An antibody binding this site on an archaeal ferredoxin family protein has to reconcile two kinds of chemistry. The helices present mostly nonpolar side chains, while the adjoining loops carry arginines, a glutamate and backbone groups that need polar partners once water is displaced. All effects on binding described here, like the structures behind them, come from computational prediction and not from experiment.

Target sequence: MQVRVNPEYCKGCGLCILVCPRGVFKQGSSLSERGYFLPIVNSPEKCANWKRKDKKRAVCEMCILTCPDHALDWDASGGKDR

Starting antibody Fv: VH: EVQLVQSGAEVKKPGESLRISCKGSGYDFTDSFISWVRQMPGKGLEWMGRIYPDESLTNYSPSFQGHVTLSADKSISTAYLQWSSLKASDTAIYYCARIDIYGGRGLDSWGQGTLVTVSS VL: DIQMTQSPSSLSASVGDRVTITCRASQSISKLVNWYQQKPGKAPKLLIYAADRLQSGVPSRFSGRLSGTDFTLTISSLQPEDFATYYCQQQQGPSGTFGQGTKVEIK

Structure prediction before any mutation:
Amino acid sequence: MQVRVNPEYCKGCGLCILVCPRGVFKQGSSLSERGYFLPIVNSPEKCANWKRKDKKRAVCEMCILTCPDHALDWDASGGKDR
Amino acid sequence: EVQLVQSGAEVKKPGESLRISCKGSGYDFTDSFISWVRQMPGKGLEWMGRIYPDESLTNYSPSFQGHVTLSADKSISTAYLQWSSLKASDTAIYYCARIDIYGGRGLDSWGQGTLVTVSS
Amino acid sequence: DIQMTQSPSSLSASVGDRVTITCRASQSISKLVNWYQQKPGKAPKLLIYAADRLQSGVPSRFSGRLSGTDFTLTISSLQPEDFATYYCQQQQGPSGTFGQGTKVEIK
């Protein structure tokens, strides 16, 4: 699972940077089309959900729950592998 | 079972240093934040700050920034709350409590509290 | 920092009464509001998380609700063991600010 930031919704509040226990996000330096400095997913491999040991366990949702603009989701895309 | 066990009550004088502890068991200590909460006699709960023990990342309430230090030793599943110089106004019960990073749940396990009395 | 204004500060009620306690955040926040019960001499106990989700082992007479900008805790039929002090807590971002508490007393 890899988290991503939707630039259409994100207003750059930075809360995801602050709450993430694993340092997945960093402050970006480029303005979005809406004029906000957005967080970037700098280190997705550090996410607690990156290679889960126990798939029966609930996932970490700290960043997703904190976002007031609902700008975060998982990149759960990808076709199924066999 | 998840448990947080705190160090025993302390009686101190103003100006003295103190470190109290919170030992977690029954879960992977690096899968949680530890928050510290003060309750002054007859008063409500005050959030002091939190630590993520795996990275020793801290966040402090502005009211406690610079007055206390949070730390952790993940090798012994223990978090610490420390004062370099106690004040009489630090007399209170201090709780540790955890947030499970996988649950999004509040402070779902609490220590028993440590009474700190600071008087001349 | 986000302040939580809890009301009322205290209330008196009888067994069987419906009790409602409200918290209002000083600015717009997400659903990350928790409710705790504390009895004298004991550590607080989590009742409700994420505004309306019941913690495991908590009786179903407890419920939480977001209504506009107000977060409420309701006890549908007060029991003798429910006389305690209740706290809300916001978790927007890394901080976890508490309301000042509501003491529920026997009438």
């Amino acid at each position: 699972m890899q988290v991503r930031v939707n630039p259409e919704y994100c207003k750059g509040c930075g809360l995801c940077i602050l709450v993430c226990p694993r340092g997945v996000f960093k402050q970006g330096s480029s303005l979005s089309e809406r004029g906000y400095f957005l967080p970037i997913v700098n280190s997705p491999e550090k996410c607690a959900n990156w290679k889960r040991k126990d798939k029966k366990r609930a996932v970490c949702e700290m960043c997703i729950l904190t976002c007031p603009d609902h700008a975060l989701d998982w990149d759960a895309s990808g076709g199924k592998d066999r | 079972e998840v448990q947080l066990v705190q160090s025993g009550a302390e009686v101190k004088k103003p100006g003295e240093s103190l470190r109290i502890s919170c030992k977690g068991s029954g879960y992977d200590f690096t899968d949680s934040f530890i928050s510290w909460v003060r309750q002054m006699p007859g008063k409500g709960l005050e959030w002091m700050g939190r630590i993520y023990p795996d990275e020793s990342l801290t966040n402090y309430s502005p009211s406690f920034q610079g007055h206390v230090t949070l730390s952790a030793d993940k090798s012994i599943s223990t978090a610490y709350l420390q004062w370099s110089s106690l004040k009489a106004s630090d007399t209170a019960i201090y709780y540790c409590a955890r947030i499970d990073i996988y649950g999004g749940r509040g402070l779902d396990s609490w220590g028993q509290g440590t009474l700190v009395t600071v008087s001349s | 920092d986000i302040q939580m204004t809890q009301s009322p500060s205290s209330l008196s009620a009888s067994v069987g009464d419906r009790v409602t306690i409200t918290c209002r955040a000083s600015q717009s926040i997400s659903k990350l509001v928790n409710w705790y019960q504390q009895k004298p001499g004991k550590a607080p106990k989590l009742l409700i998380y994420a505004a309306d989700r019941l913690q495991s082992g908590v009786p179903s007479r407890f419920s939480g609700r977001l209504s506009g900008t107000d977060f409420t805790l309701t006890i549908s039929s007060l029991q003798p063991e429910d006389f305690a002090t209740y706290y809300c807590q916001q978790q927007q971002g890394p901080s976890g600010t508490f309301g000042q508490g509501t003491k529920v007393e026997i009438k």

Residues are numbered sequentially along each chain, not by an antibody scheme. At the start, the heavy chain meets the target mainly around P21, R22 and the loop from R57 to C60, while the light chain lies against target L15, L18, L65 and T66. Each round mutates the running best, initially the starting design, and is compared with it.

## Round 1: heavy-chain Y102D

Heavy-chain Y102D, in CDR-H3, is predicted to weaken binding. The tyrosine lies against target A48, R57, A58, V59 and C60, whereas the aspartate variant cannot be placed with confidence. A short, charged side chain probably cannot replace the ring's broad surface, even with an arginine nearby. Tyrosine stays.

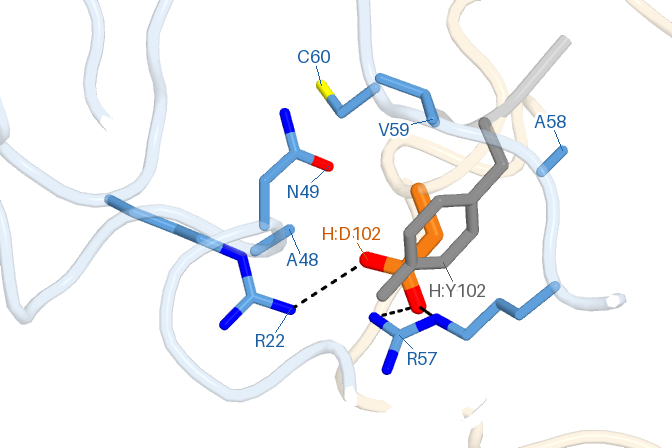
Heavy-chain Y102D beside target A48 and R57 to C60, with the old side chain gray, the new one orange and target residues blue. Each close-up shows one of several predicted models, with close polar atoms joined by dashes; the text goes by what most predictions agree on, which may be fewer bonds.

## Round 2: light-chain S95I

With light-chain S95I, in CDR-L3, predicted affinity is essentially unchanged. Neither serine nor isoleucine makes lasting contact with the target, so the added hydrophobic surface apparently has nothing to cover. The mutation is not kept.

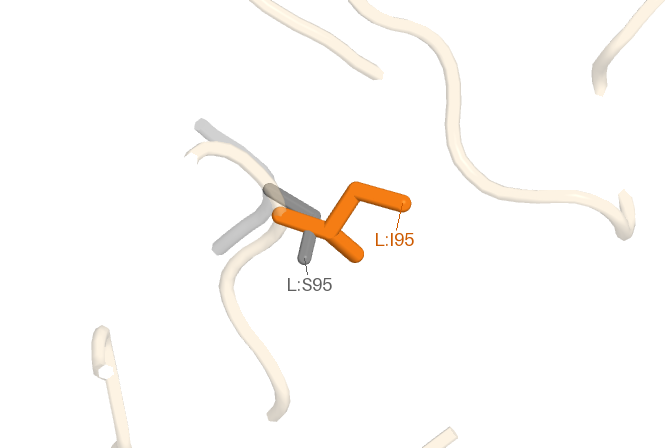
Light-chain S95I, with no target residue near enough to be drawn.

## Round 3: heavy-chain T30E

Heavy-chain T30E, in CDR-H1, leaves predicted affinity about where it was. Both residues only graze target R22, and elsewhere light-chain L32 loses its packing against target T66. Placing an acid near an arginine does not by itself produce a salt bridge, and the starting design remains the running best.

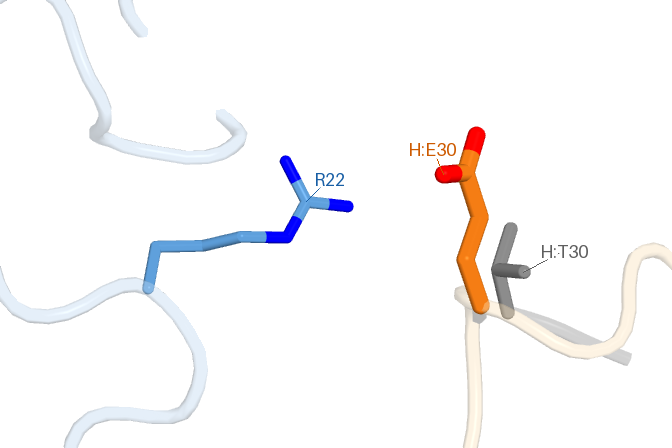
Heavy-chain T30E near target R22.

## Round 4: light-chain S30G

Predicted affinity increases with light-chain S30G, in CDR-L1. The serine only brushes target L65 and T66, but the glycine forms a hydrogen bond with T66, backbone to backbone, and light-chain K31 makes a similar bond with target L65. Having no side chain, glycine plausibly lets the loop approach closely enough for the main chains to pair.

Farther away, heavy-chain D100 gains a salt bridge with target R57, and heavy-chain D31 packs against that arginine while losing its bridge to target R22. Light-chain G93 loses its backbone bond to target T66. The mutation is carried forward.

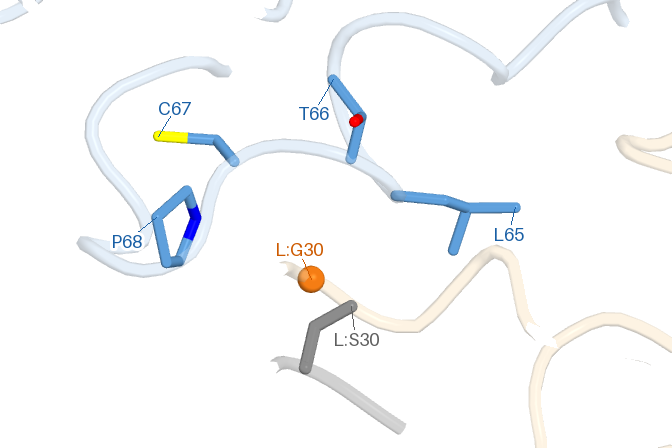
Light-chain S30G with target L65, T66, C67 and P68.

## Round 5: light-chain P94N

Light-chain P94N, in CDR-L3, is predicted to boost binding and joins the running best. Asparagine rests against target L18 as proline did, while neighbouring light-chain G93 recovers its backbone hydrogen bond to target T66. Removing the proline ring may free the loop to make that bond. The gain comes despite lost packing of heavy-chain I101 on target P21 and of light-chain L32 on target M62.

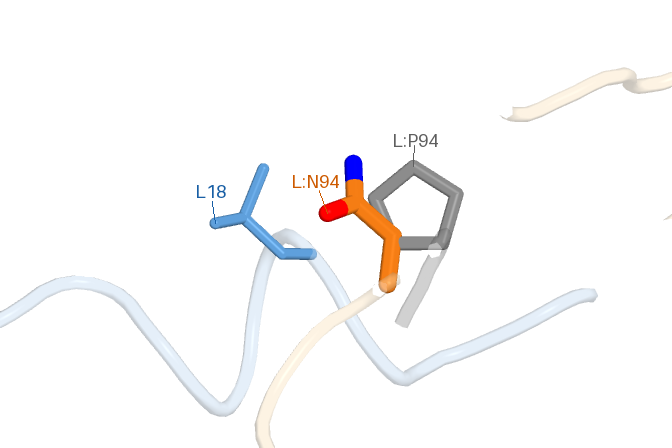
Light-chain P94N beside target L18.

## Round 6: heavy-chain I101L

Heavy-chain I101L, in CDR-H3, is superior by the score and is retained. In the running best the isoleucine contacts target M62, whereas leucine settles against target P21. Heavy-chain L57 also reaches that proline, and heavy-chain R50 gains a hydrogen bond to the backbone of target L18. Since the two side chains match in size, the benefit probably reflects how their branching fits the surface.

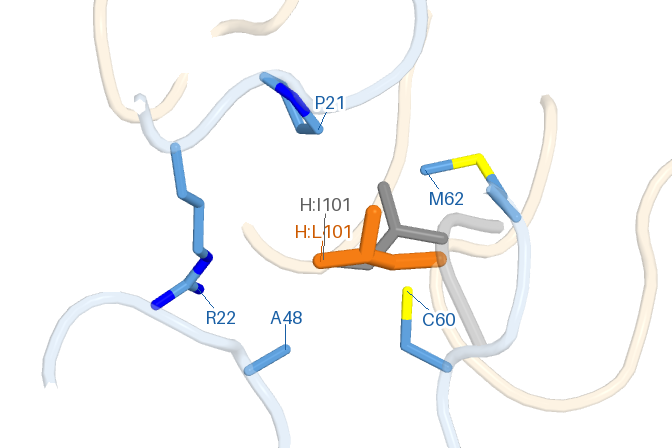
Heavy-chain I101L among target P21, R22, A48, C60 and M62.

## Round 7: heavy-chain R105W

Predicted affinity decreases with heavy-chain R105W, in CDR-H3. The arginine has no stable partner on the target, while tryptophan packs against target C60 and M62, and light-chain Q92 gains contacts with target T66. However, heavy-chain D100 loses its salt bridge to target R57, and heavy-chain G103 and R50 lose hydrogen bonds to the target backbone at V59 and L18, respectively. Accommodating the bulky ring seems to cost more than its packing returns, so arginine stays.

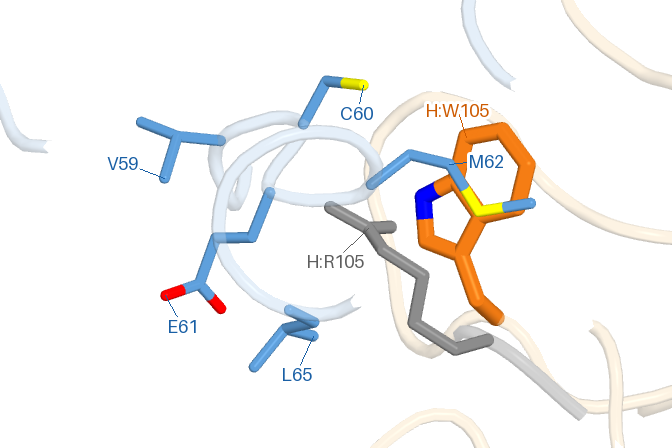
Heavy-chain R105W with target V59 to M62 and L65.

## Round 8: heavy-chain Y102F

Heavy-chain Y102F makes little difference to predicted affinity and is not adopted. Phenylalanine keeps the tyrosine's contacts with target A48 and R57 to C60, and adds target R52. Together with the aspartate result, this suggests that the ring does the work at this position and the hydroxyl is dispensable.

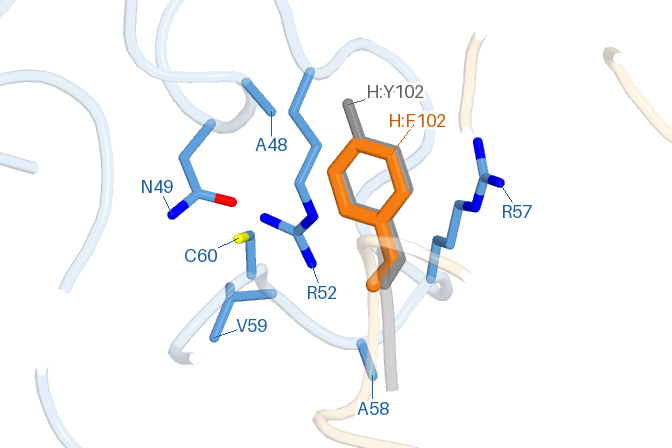
Heavy-chain Y102F beside target A48, R52 and R57 to C60.

## Round 9: heavy-chain E55R

The charge reversal heavy-chain E55R, in CDR-H2, is about level with the running best by the score. Glutamate scarcely reaches target P21, whereas arginine hydrogen-bonds to its backbone. That bond may only just repay the cost of ordering a long, flexible side chain. Glutamate is kept.

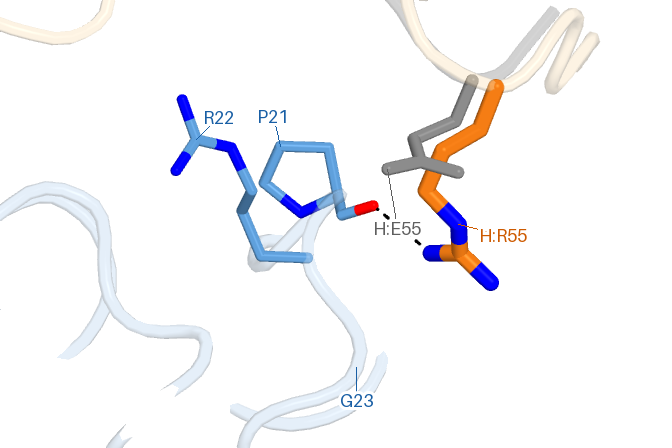
Heavy-chain E55R near target P21, R22 and G23.

## Round 10: light-chain R53E

The charge reversal light-chain R53E, in CDR-L2, is predicted to diminish binding sharply. Arginine forms a salt bridge with target E61 and lies against target L65; glutamate holds no steady contact, presumably because the two acids repel. The loss spreads, as light-chain G30 and Q92 give up their hydrogen bonds to target T66 and Q92 also leaves target L15. The mutation is discarded.

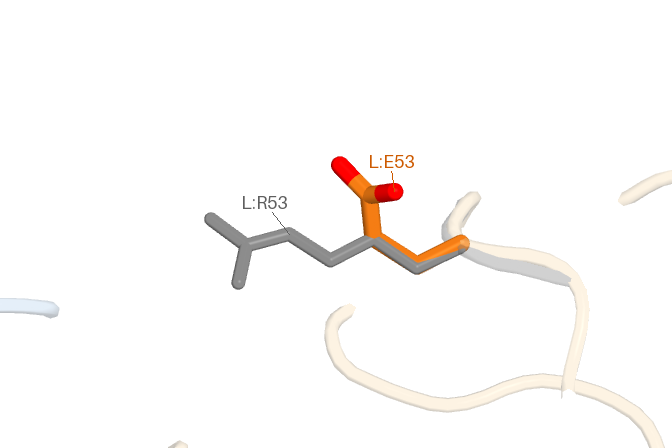
Light-chain R53E, with the old binder laid onto the new pose and no target residue near enough to be drawn.

## Round 11: light-chain Q92N/G93D

Predicted affinity is higher with light-chain Q92N/G93D, in CDR-L3. At position 92, glutamine packs against target L15 and hydrogen-bonds to target T66; the shorter asparagine drops the packing but bonds to T66 through both backbone and side chain. At position 93, the glycine's backbone bond to T66 gives way to aspartate packing against target L18. Heavy-chain R50 loses its bond to that leucine's backbone.

The loop may now fit the threonine more closely, but neither mutation is tested alone, so the credit belongs to the pair. Both are carried forward.

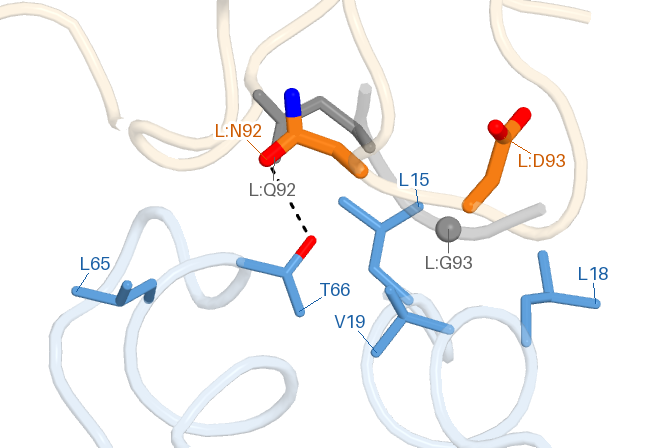
Light-chain Q92N/G93D with target L15, L18, V19, L65 and T66.

## Round 12: light-chain L32A

Light-chain L32A, in CDR-L1, is far inferior by the score. Leucine spans target M62, L65 and T66, whereas alanine offers only a main-chain hydrogen bond with L65. Heavy-chain L101 and R105 pick up packing, but backbone bonds from heavy-chain G103 to target V59 and from light-chain N92 to target T66 disappear. The leucine, which is retained, probably fills a nonpolar space and helps seat the surrounding loops.

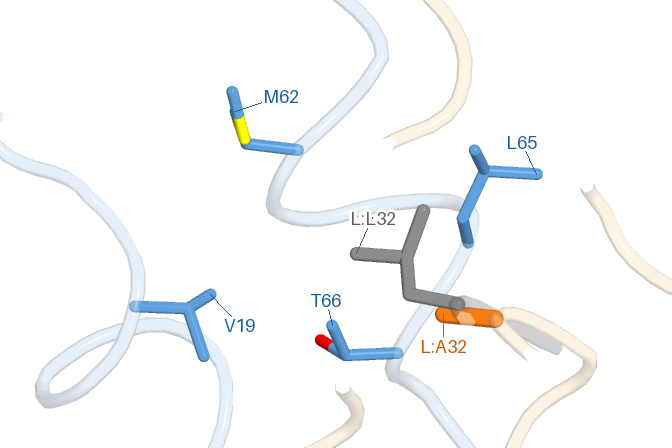
Light-chain L32A among target V19, M62, L65 and T66.

## Round 13: heavy-chain Y102F

Repeated on the current running best, heavy-chain Y102F again has no appreciable effect on predicted affinity. The ring covers the same loop and adds target R52, and heavy-chain R98 no longer sits close to the like charge of target R57. The hydroxyl thus appears optional in both backgrounds, although tyrosine stays.

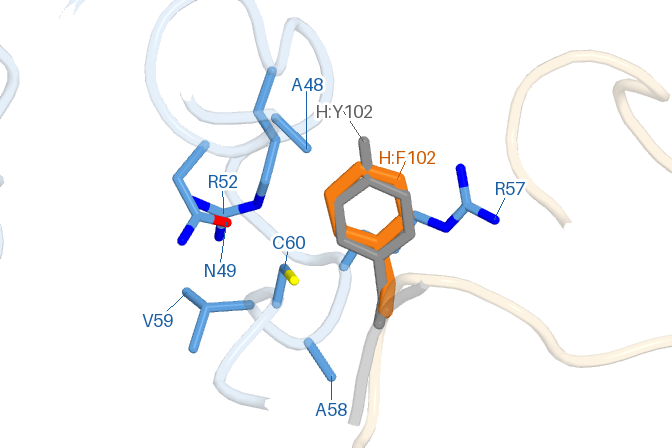
Heavy-chain Y102F with target A48, N49, R52 and R57 to C60.

## Round 14: light-chain S28D

Predicted affinity holds roughly steady with light-chain S28D, in CDR-L1. Serine skims target L15 and P68, while aspartate packs against P68, and the close approach of heavy-chain R98 to target R57 again disappears. The new contact may be too peripheral to matter, and the mutation is not kept.

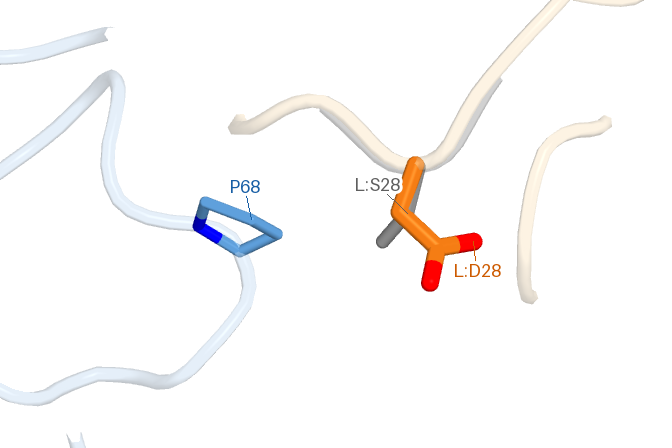
Light-chain S28D beside target P68.

## Round 15: light-chain G30Q/Q91R

With light-chain G30Q/Q91R, in CDR-L1 and CDR-L3, predicted affinity is much lower. Glutamine at position 30 packs against target T66, C67 and P68 but forfeits the glycine's main-chain bond. Position 91 only grazes target V19 before, and V19 and M62 after. The salt bridge to target R22 passes from heavy-chain D54 to D31, and at target L18, light-chain D93 loses its packing while light-chain N94 gains a hydrogen bond.

Losing the glycine is a plausible cause given round 4, but an unpaired arginine could also be costly, and the effects cannot be separated. Neither mutation is kept.

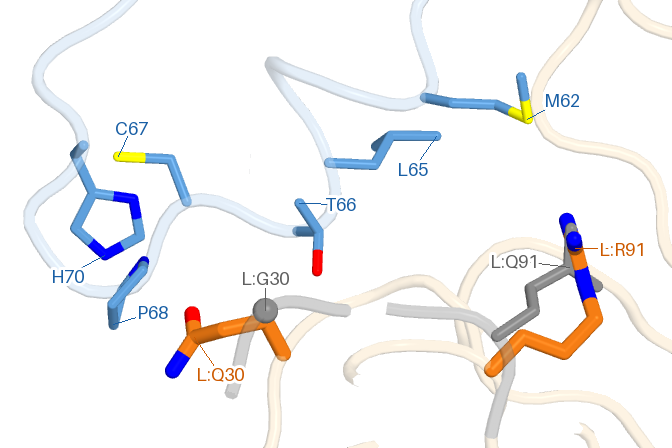
Light-chain G30Q/Q91R with target M62, L65 to P68 and H70.

## Round 16: heavy-chain D54L

Heavy-chain D54L, in CDR-H2, is predicted to leave binding much the same. The aspartate's salt bridge with target R22 is lost, and leucine hardly touches that residue. The bridge may be worth little in competition with water, or its loss may be offset as heavy-chain R98 and target R57 move apart. Aspartate remains.

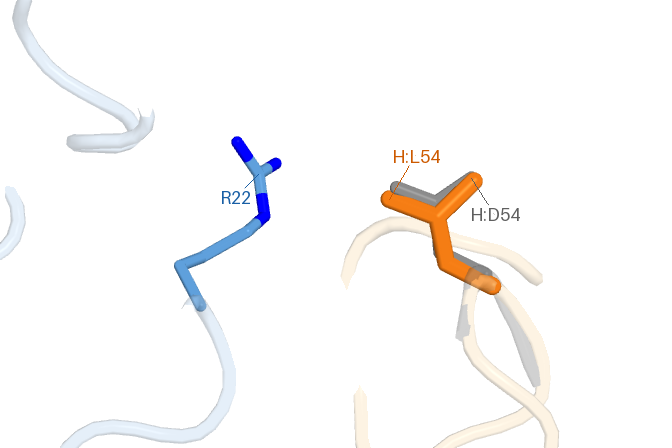
Heavy-chain D54L near target R22.

## Round 17: light-chain N92L

Light-chain N92L is predicted to weaken binding greatly. The asparagine's hydrogen bonds to target T66 are replaced by packing against target L15, L18, V19 and T66, and the antibody shifts on the target. Light-chain I29, L32 and Q91 gain contacts, but heavy-chain F33, Y52 and D54 lose theirs with target M62, P21 and R22, respectively. A polar residue here seems to hold an orientation that suits both chains, and asparagine stays.

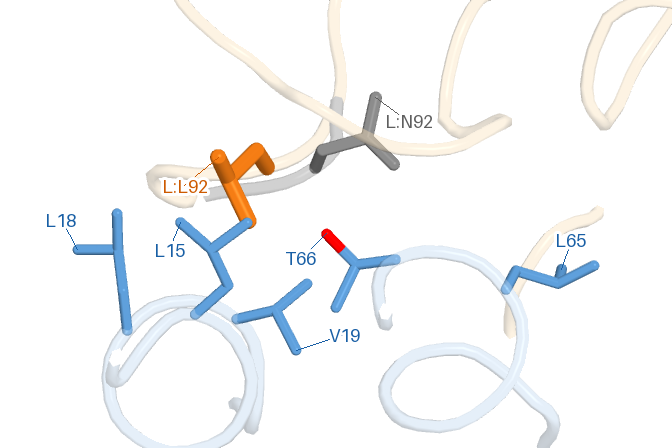
Light-chain N92L among target L15, L18, V19, L65 and T66.

## Round 18: light-chain N94D

Light-chain N94D is comparable to the running best by the score and is not adopted. Aspartate rests against target L18 just as the similarly shaped asparagine does, which suggests that this position tolerates a negative charge without profiting from it.

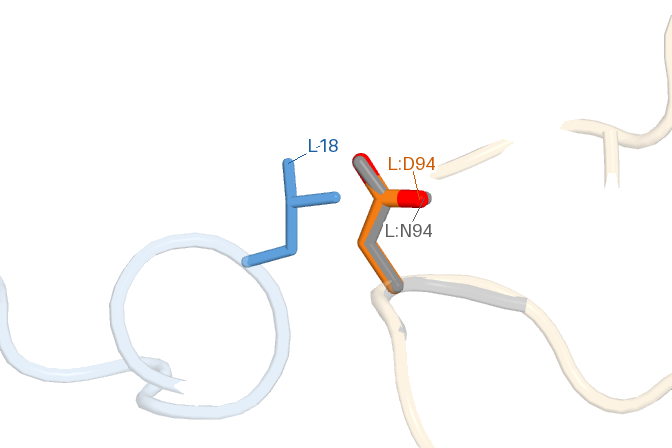
Light-chain N94D beside target L18.

## What the predictions favor

The best design overall is the one from round 11, combining heavy-chain I101L with light-chain S30G/Q92N/G93D/P94N. Its predicted affinity is far higher than that of the starting antibody, and its interface is modelled with confidence.

Final sequence: VH: EVQLVQSGAEVKKPGESLRISCKGSGYDFTDSFISWVRQMPGKGLEWMGRIYPDESLTNYSPSFQGHVTLSADKSISTAYLQWSSLKASDTAIYYCARIDLYGGRGLDSWGQGTLVTVSS VL: DIQMTQSPSSLSASVGDRVTITCRASQSIGKLVNWYQQKPGKAPKLLIYAADRLQSGVPSRFSGRLSGTDFTLTISSLQPEDFATYYCQQQNDNSGTFGQGTKVEIK

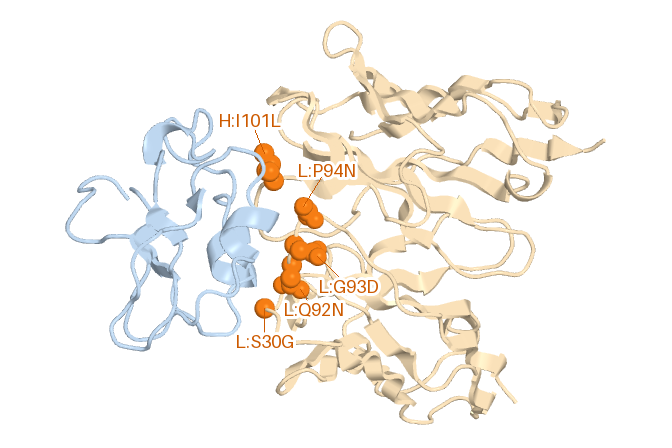
The whole final complex, with the target pale blue, the binder pale orange and side chains that differ from the start as orange spheres.

Along the target helix bearing M62, L65 and T66, the predictions favor close backbone contact supported by nonpolar packing. Glycine at light-chain position 30 allows main-chain pairing, leucine at 32 covers the helix, and an amide at 92 hydrogen-bonds to target T66, best as asparagine together with aspartate at 93. Light-chain R53 supplies the positive partner for target E61, and light-chain position 94 does better against target L18 with asparagine or aspartate than with proline.

On the target's loops, they favor an aromatic ring at heavy-chain position 102, either tyrosine or phenylalanine, and leucine at 101, which joins heavy-chain F33, Y52 and L57 around target P21. The salt bridge from heavy-chain D100 to target R57 and the backbone bond from heavy-chain G103 to target V59 also appear worth preserving, though neither residue is mutated directly. The substitutions tried at heavy-chain 30, 54 and 55 and light-chain 28 and 95 change little.

The predictions disfavor an acid at heavy-chain 102 or light-chain 53, truncation of light-chain L32, and the light-chain G30Q/Q91R pair. They also disfavor hydrophobic residues that gain packing at the expense of existing polar bonds, as tryptophan does at heavy-chain 105 and leucine at light-chain 92.